Scientist: The target is the bacterial putative HTH-type transcriptional regulator YgaV: MEIKQAVVALSALAQQSRLEVFRLLVKLGPEGLSAGQIAETLGIPPATLSFHLKELTHAGLIESQKVGRSVIYAVHVQGMNCLMGFLMEDCCQGRPDLCATSRCDTSATQQPKPKQKQKRKTKRTRASRAGARR

The starting nanobody, numbered sequentially along its chain, is: AVQLQASGGGFVQPGGSLRLSCAASGFTSGPSVMNWFRQAPGKEREFVSEIVTMNNWTRYADSVKGRFTISRDNSKNTVYLQMNSLRAEDTATYYCAKILINIWSPGDKTYWGQGTQVTVSS

Backbone model:
């Protein structure tokens, strides 16, 4: 991802309704929602939502798929990961503890999401990335 | 006052079936997820299944896939867990939960029901 593409993605999120749509889709998982379901949930007029969905799609943050007679919108996981990867590249200059504590105000309340697994990479062999900053 | 009432637990032999119900009342409309969790004695509470109330999308723990089915009756705000091919390891207290999705600020709000006991033994 290049800086110009990152600016497009961030600009698409820099509007309250688009951010609400994005967070709704993030929280509901990969199955996503139809435009009608999104409009009903958020109280957004259908024509306005259509414009917001186009902006989010063009920015690579959401994607659509036809499922039967409906068009279903879901988070474009790779697009989100590329944006976050661009923003967090070399974050804190190899001090991941500084980045890992960036949650704003709450320690996790018990969420229904299970501990997926505790498969940690026990190898710390990624240490040499610092030399590639330039 | 919001309430979640779980029911349908009982004693069953291995290979048997049970159907749990969770009735929700007093909740306002909005995006939410209904979940089943279970806790065996001496163990941590673990995820079993979830259903997204808006689109009925479902997810299952690997240990129950193919044996358990979550479903929902929208007109009654009731979620069901059909448990088939039960095993001794499924013995636990089963809890339902409702998570109100917050898209405006950090953290969702989780409401827990009282548990219902499921015992699978020969």
């Amino acid at each position: 991802m290049e800086i110009k593409q990152a600016v497009v993605a961030l600009s698409a999120l820099a509007q309250q309704s688009r951010l609400e749509v994005f967070r709704l889709l993030v929280k509901l998982g990969p199955e996503g929602l139809s435009a009608g379901q999104i409009a009903e949930t958020l109280g957004i007029p259908p024509a306005t939502l259509s414009f917001h969905l186009k902006e989010l799609t063009h920015a690579g943050l959401i994607e659509s798929q036809k499922v039967g007679r409906s068009v279903i919108y879901a988070v474009h996981v790779q697009g989100m990961n590329c944006l976050m990867g661009f923003l967090m590249e070399d974050c804190c200059q190899g001090r991941p503890d500084l980045c890992a504590t960036s949650r704003c105000d709450t320690s996790a309340t018990q969420q229904p999401k299970p501990k997926q697994k505790q498969k940690r990479k026990t190898k710390r062999t990624r240490a040499s990335r610092a030399g590639a900053r330039r | 006052a919001v309430q979640l009432q779980a029911s349908g637990g009982g004693f069953v032999q291995p290979g048997g079936s049970l159907r749990l119900s969770c009735a929700a009342s007093g909740f306002t409309s909005g995006p939410s997820v209904m979940n089943w969790f279970r806790q065996a004695p001496g163990k941590e509470r673990e995820f079993v299944s979830e259903i997204v109330t808006m689109n009925n999308w479902t997810r299952y723990a690997d240990s129950v896939k193919g044996r358990f089915t979550i479903s929902r009756d929208n007109s009654k705000n009731t979620v069901y867990l059909q448990m088939n091919s039960l095993r001794a390891e499924d013995t636990a207290t089963y809890y339902c939960a409702k998570i109100l999705i917050n898209i405006w600020s950090p953290g969702d709000k989780t409401y827990w029901g009282q548990g219902t006991q499921v015992t699978v033994s020969s």

Colleague: All structures and binding effects here are predictions from computer-modelled interfaces, not measurements.

Scientist: What happens with the binder replacements W to Y at position 104 and D to S at position 108, both in CDR3?

Colleague: Predicted affinity is far lower. Originally, W104 rests against and hydrogen-bonds to target E20, while D108 forms a salt bridge with target K27. The variant cannot be placed reliably. Removing the charge may hurt, but neither replacement is isolated. The start remains the parent sequence.

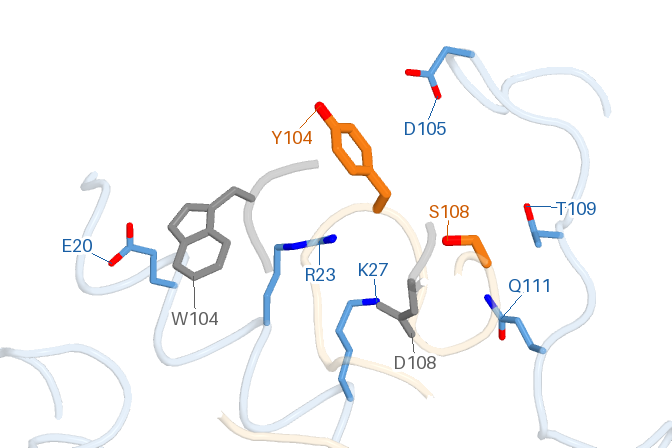
W to Y at 104 and D to S at 108, overlaid on the earlier pose near target E20, R23 and K27, with old side chains gray, new ones orange and target residues blue. Only one of the repeated predictions is pictured each time, with dashes for its possible hydrogen bonds; some don't hold up in repeat predictions, and the text doesn't count them.

Scientist: How about W to I at position 57, in CDR2, with W to K at position 104?

Colleague: The modelled interface improves, and this becomes the parent sequence. I57 still touches target E31, and K104 target E20, although the tryptophans' hydrogen bonds disappear. The pose shifts and binder M54 leaves target L33. Lysine may suit the acidic E20, but no salt bridge appears, so the contacts leave the gain unexplained.

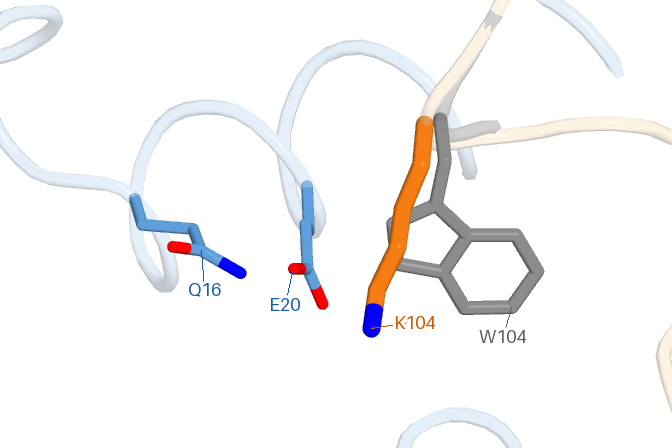
W to K at 104, beside target Q16 and E20.

Scientist: And I to K at position 57?

Colleague: It is predicted to be neutral, so I57 stays. Despite a shifted pose, lysine lies against target E31 as isoleucine does, without forming a salt bridge. An opposite charge nearby brings no evident benefit here.

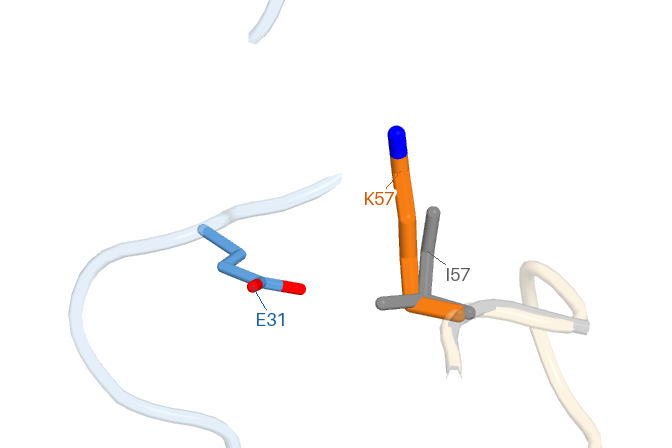
I to K at 57 near target E31, with the old binder overlaid on the new pose.

Scientist: What about N to Q at position 55, in CDR2, and I to V at position 103, in CDR3?

Colleague: This design is inferior by the score. N55 hydrogen-bonds to the backbone of target G32 and touches L33 in the same loop; the longer glutamine meets target Q37 instead. The binder moves, and its M54 loses target L28. V103 keeps isoleucine's contacts with target E20, R23 and L24, so I suspect position 55.

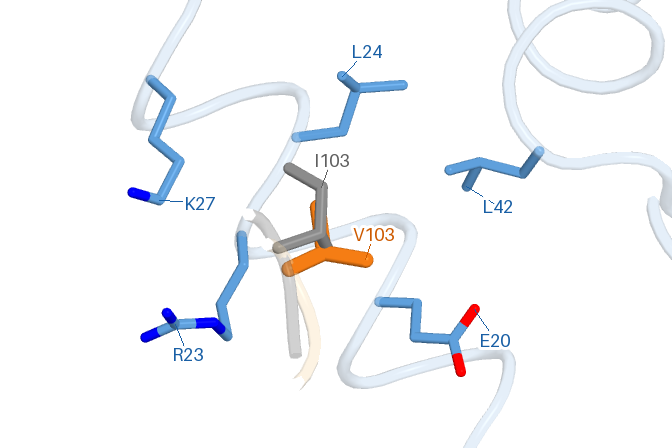
I to V at 103, among target E20, R23, L24, K27 and L42.

Scientist: What does N to L at position 55 do alone?

Colleague: The modelled interaction gets weaker. Leucine touches target L33 and Q37, but its side chain cannot hydrogen-bond to G32. Again the pose shifts and binder M54 loses target L28. Asparagine's short, polar side chain seems to help position CDR2.

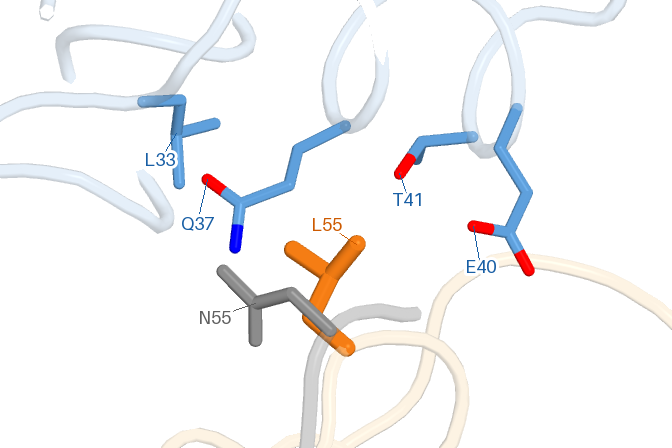
N to L at 55 near target L33, Q37, E40 and T41, with the old binder overlaid on the new pose.

Scientist: How does M to V at position 54, in CDR2, fare with D to E at position 108?

Colleague: Predicted affinity is about the same, and the parent sequence stays. M54 touches target L28 and T41 and makes a backbone hydrogen bond to Q37; V54 touches L28 and L33. E108 loses the salt bridge to target K27. In the shifted pose, binder P31 gains target L28, while binder N102 loses its backbone bond to target R23. Gains and losses may cancel.

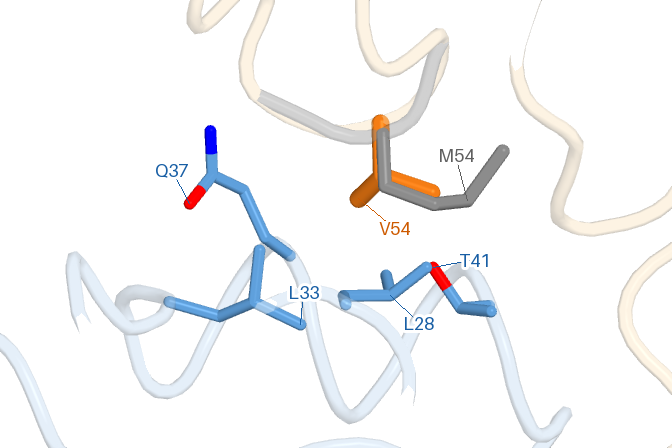
M to V at 54 near target L28, L33, Q37 and T41, with the old binder overlaid on the new pose.

Scientist: What if I to K at position 57 accompanies I to N at position 103?

Colleague: The modelled interface deteriorates sharply, with no dependable pose. K57 alone is neutral, which points to position 103. Isoleucine there nestles against E20, R23 and L24 of a target helix, and polar asparagine probably suits that surface of leucine and side-chain carbons poorly.

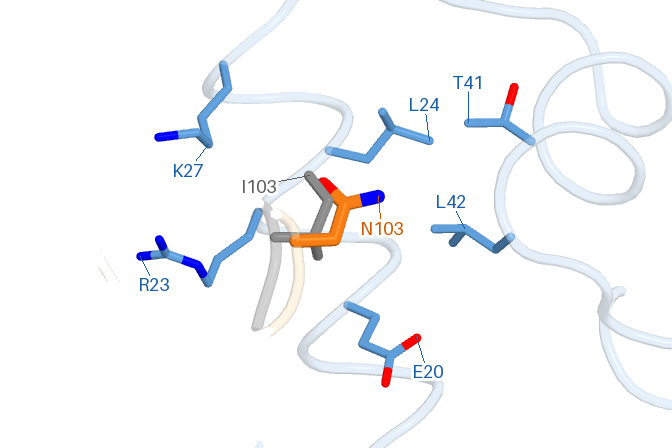
I to N at 103, overlaid on the earlier pose near target E20, R23 and L24.

Scientist: And N to Q at position 102, in CDR3, with D to E at position 108?

Colleague: The pair is predicted to be deleterious. The backbone hydrogen bond at 102 moves from target R23 to K27, which also bonds to the backbone of binder G107. The salt bridge at 108 switches from target K27 to R120. This rearranged pose is apparently a poorer fit, despite its new bonds.

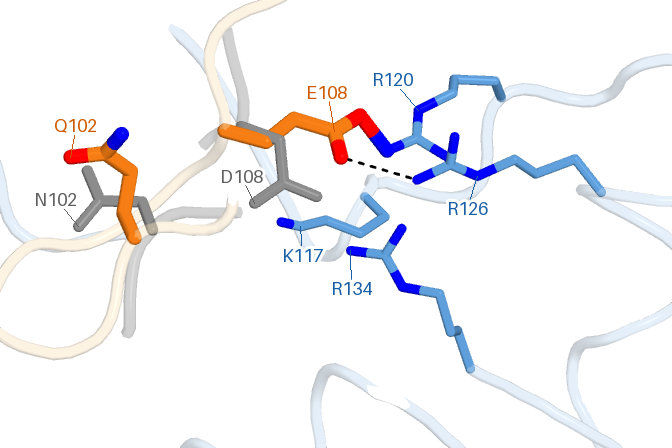
D to E at 108 and N to Q at 102, with target K117, R120, R126 and R134 and the old binder overlaid on the new pose.

Scientist: What comes of V to M at position 33, in CDR1, and N to Y at position 102?

Colleague: The design is level by the score, so neither is kept. V33 has no steady target contact, whereas methionine reaches target L28 and R126. Y102's backbone bonds to target K27 instead of R23. As the pose shifts, binder F37, R59 and I99 gain contacts with target A127, L28 and R126, respectively. More contacts need not mean higher predicted affinity.

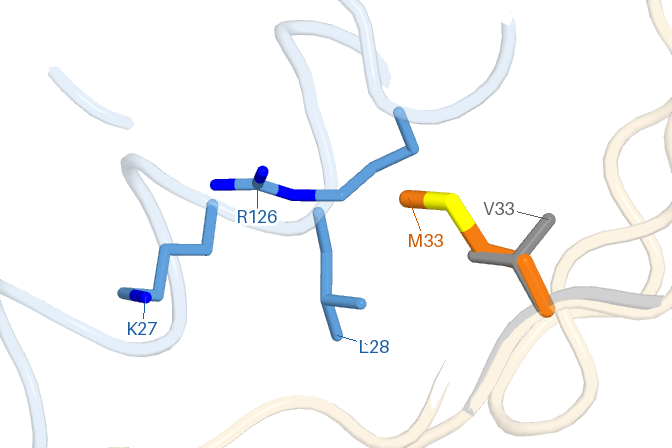
V to M at 33 near target K27, L28 and R126, with the old binder overlaid on the new pose.

Scientist: How about M to Y at position 54 and I to N at position 57?

Colleague: Predicted affinity is lower. Y54 keeps target L28 and adds L33, but gives up T41 and the backbone bond to Q37. N57 still touches target E31 and adds a hydrogen bond to it. Tyrosine may be too bulky here, though either replacement could be responsible.

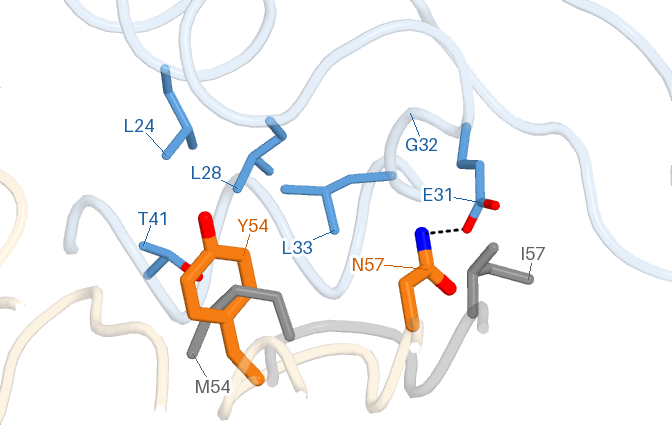
M to Y at 54 and I to N at 57, near target L28, E31, L33 and T41.

Scientist: Within CDR3, what about I to S at position 101 and S to M at position 105?

Colleague: The modelled interaction gets much weaker, and the binder's placement is uncertain. In the parent sequence, I101 lies against target K27, while S105 bonds to target R23 through its backbone, as methionine also could. Losing isoleucine's hydrophobic bulk is therefore the likelier cause.

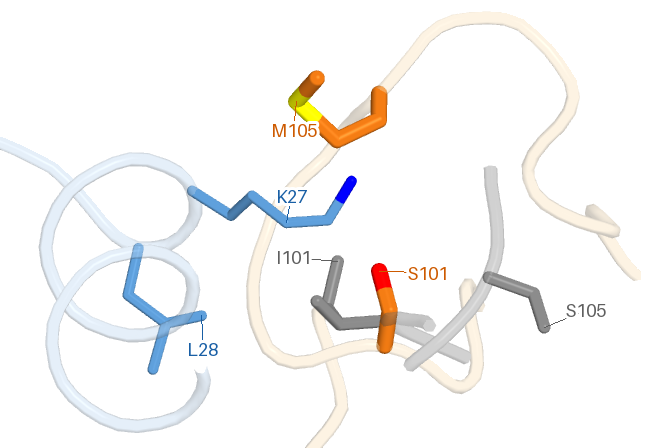
I to S at 101 and S to M at 105, overlaid on the earlier pose near target K27 and L28.

Scientist: And V to F at position 33 with S to L at position 105?

Colleague: This design is superior by the score and becomes the parent sequence. Phenylalanine reaches target L28, which valine does not, and L105 retains the backbone bond to target R23. With the pose shifting, binder I103 gains target L42 and binder M54 loses target T41. Covering these leucines plausibly helps, but the credit belongs to the pair.

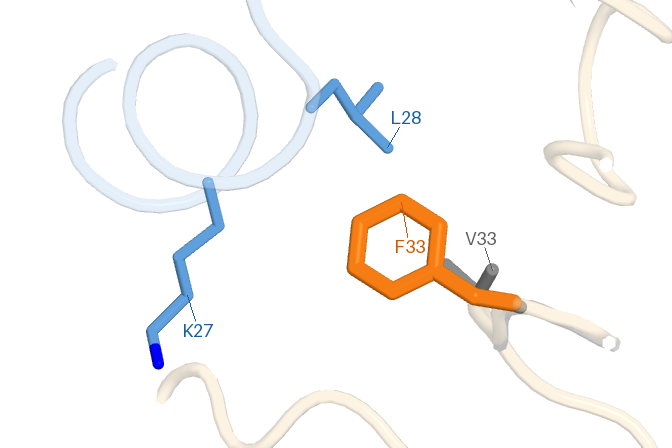
V to F at 33, beside target K27 and L28.

Scientist: What follows from F to Q at position 33 and K to Y at position 109, in CDR3?

Colleague: They are predicted to be strongly deleterious. Q33 loses the contact with target L28, and position 109 has no steady target partner before or after. The pose changes, separating binder I103 from target L42, although binder K104 gains a salt bridge with target E20. That bridge seemingly cannot offset the lost hydrophobic packing.

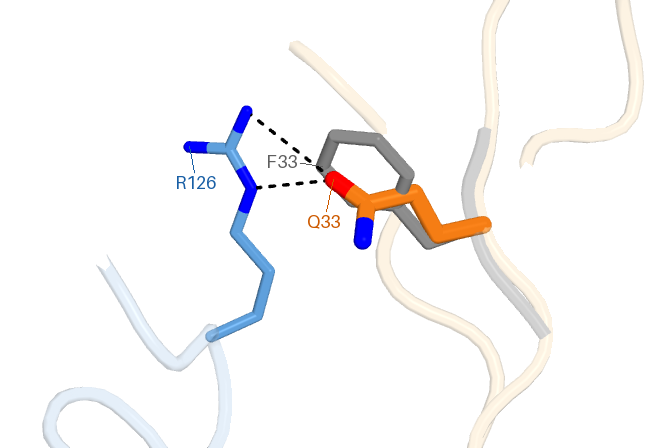
F to Q at 33, with target R126 and the old binder overlaid on the new pose.

Scientist: What about F to Y at position 33 with I to D at position 101?

Colleague: Predicted affinity is much lower, and no trustworthy pose emerges. In the parent sequence, F33 touches target L28 and I101 touches K27 and L28. Aspartate might pair with lysine, but burying a charge beside leucine is probably costly. Tyrosine's hydroxyl could also contribute.

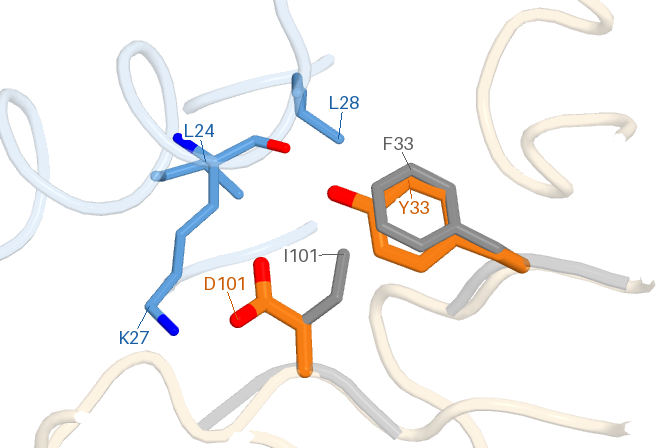
F to Y at 33 and I to D at 101, overlaid on the earlier pose near target L24, K27 and L28.

Scientist: How does M to V at position 54 fare by itself?

Colleague: The modelled interaction gets stronger, so V54 joins the parent sequence. Valine keeps methionine's contact with target L28 and backbone bond to Q37, and adds packing against L33 and Q37. The pose adjusts, bringing binder P31 against target L28. A compact, branched side chain seems to fit well. E108 may mask this benefit in the earlier pairing, though that parent sequence also differs.

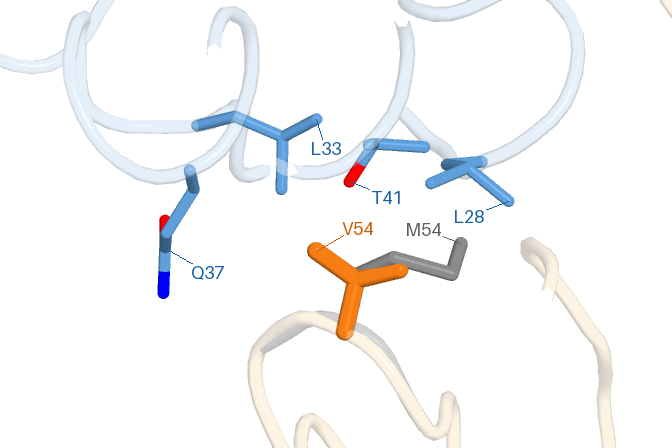
M to V at 54 among target L28, L33, Q37 and T41, with the old binder overlaid on the new pose.

Scientist: And I to R at position 57 with L to G at position 105?

Colleague: The modelled interface deteriorates. R57 stays against target E31 and adds a salt bridge, while G105 keeps the backbone bond to target R23. However, the pose shifts and binder V54 loses its backbone bond to target Q37. Arginine may displace CDR2, or glycine may loosen CDR3.

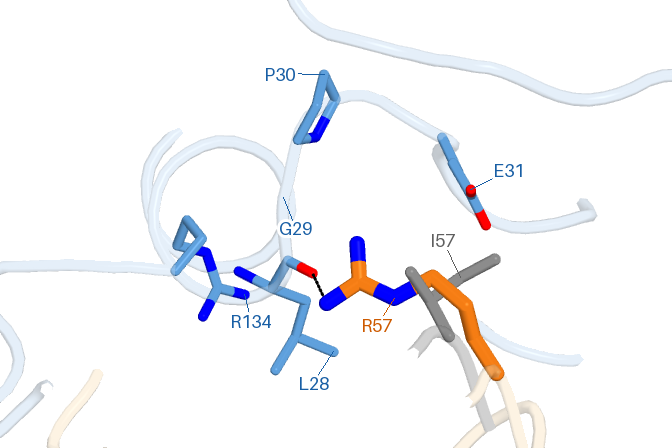
I to R at 57, near target L28, G29, P30 and E31.

Scientist: What happens with N to H at position 55 and I to Q at position 103?

Colleague: The design is far inferior by the score and has no reliable pose. The replacements put at risk N55's hydrogen bond to target G32 and I103's packing against target E20, R23, L24 and L42. Earlier designs suggest both positions are sensitive, but their shares cannot be separated.

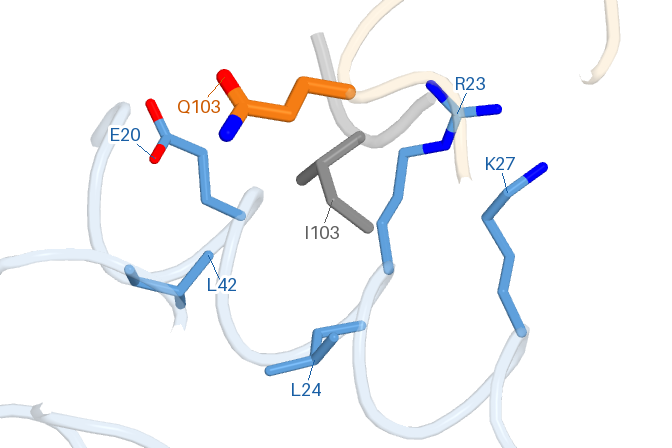
I to Q at 103, overlaid on the earlier pose near target E20, R23, L24 and L42.

Scientist: Which design is best overall?

Colleague: It carries V to F at position 33, M to V at position 54, W to I at position 57, W to K at position 104 and S to L at position 105. Its predicted affinity is far higher than the start's, and its interface is modelled confidently. The sequence is: AVQLQASGGGFVQPGGSLRLSCAASGFTSGPSFMNWFRQAPGKEREFVSEIVTVNNITRYADSVKGRFTISRDNSKNTVYLQMNSLRAEDTATYYCAKILINIKLPGDKTYWGQGTQVTVSS

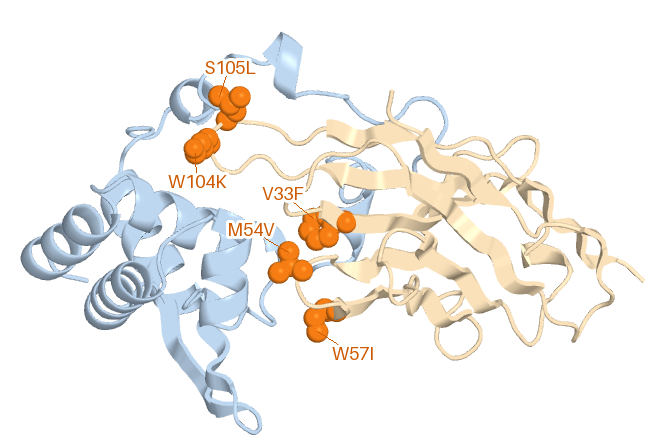
The whole final complex, with the target pale blue, the binder pale orange and side chains that differ from the start as orange spheres.

Scientist: So what does this target want from a binder?

Colleague: The predictions favor hydrophobic cover for target L24, L28, L33 and L42, supplied by binder P31, an aromatic F33, a compact V54 and I103, with I101 against target K27. Around that patch, they favor N55's short amide bonding to target G32, D108's negative charge pairing with target K27, and backbone hydrogen bonds from 54 to target Q37 and from 103 and 105 to target R23.

Binder I57 and K104 rest against target E31 and E20, and position 57 accepts lysine about equally well. The binder's framework also meets target Q118 and K119 through E44, R45 and W112, though no design probes those positions.

The predictions argue against polar replacements at 101 and 103, glutamine at 33 and giving up N55, although most of that evidence comes from paired replacements. They also disfavor trading existing packing or backbone bonds for a new salt bridge.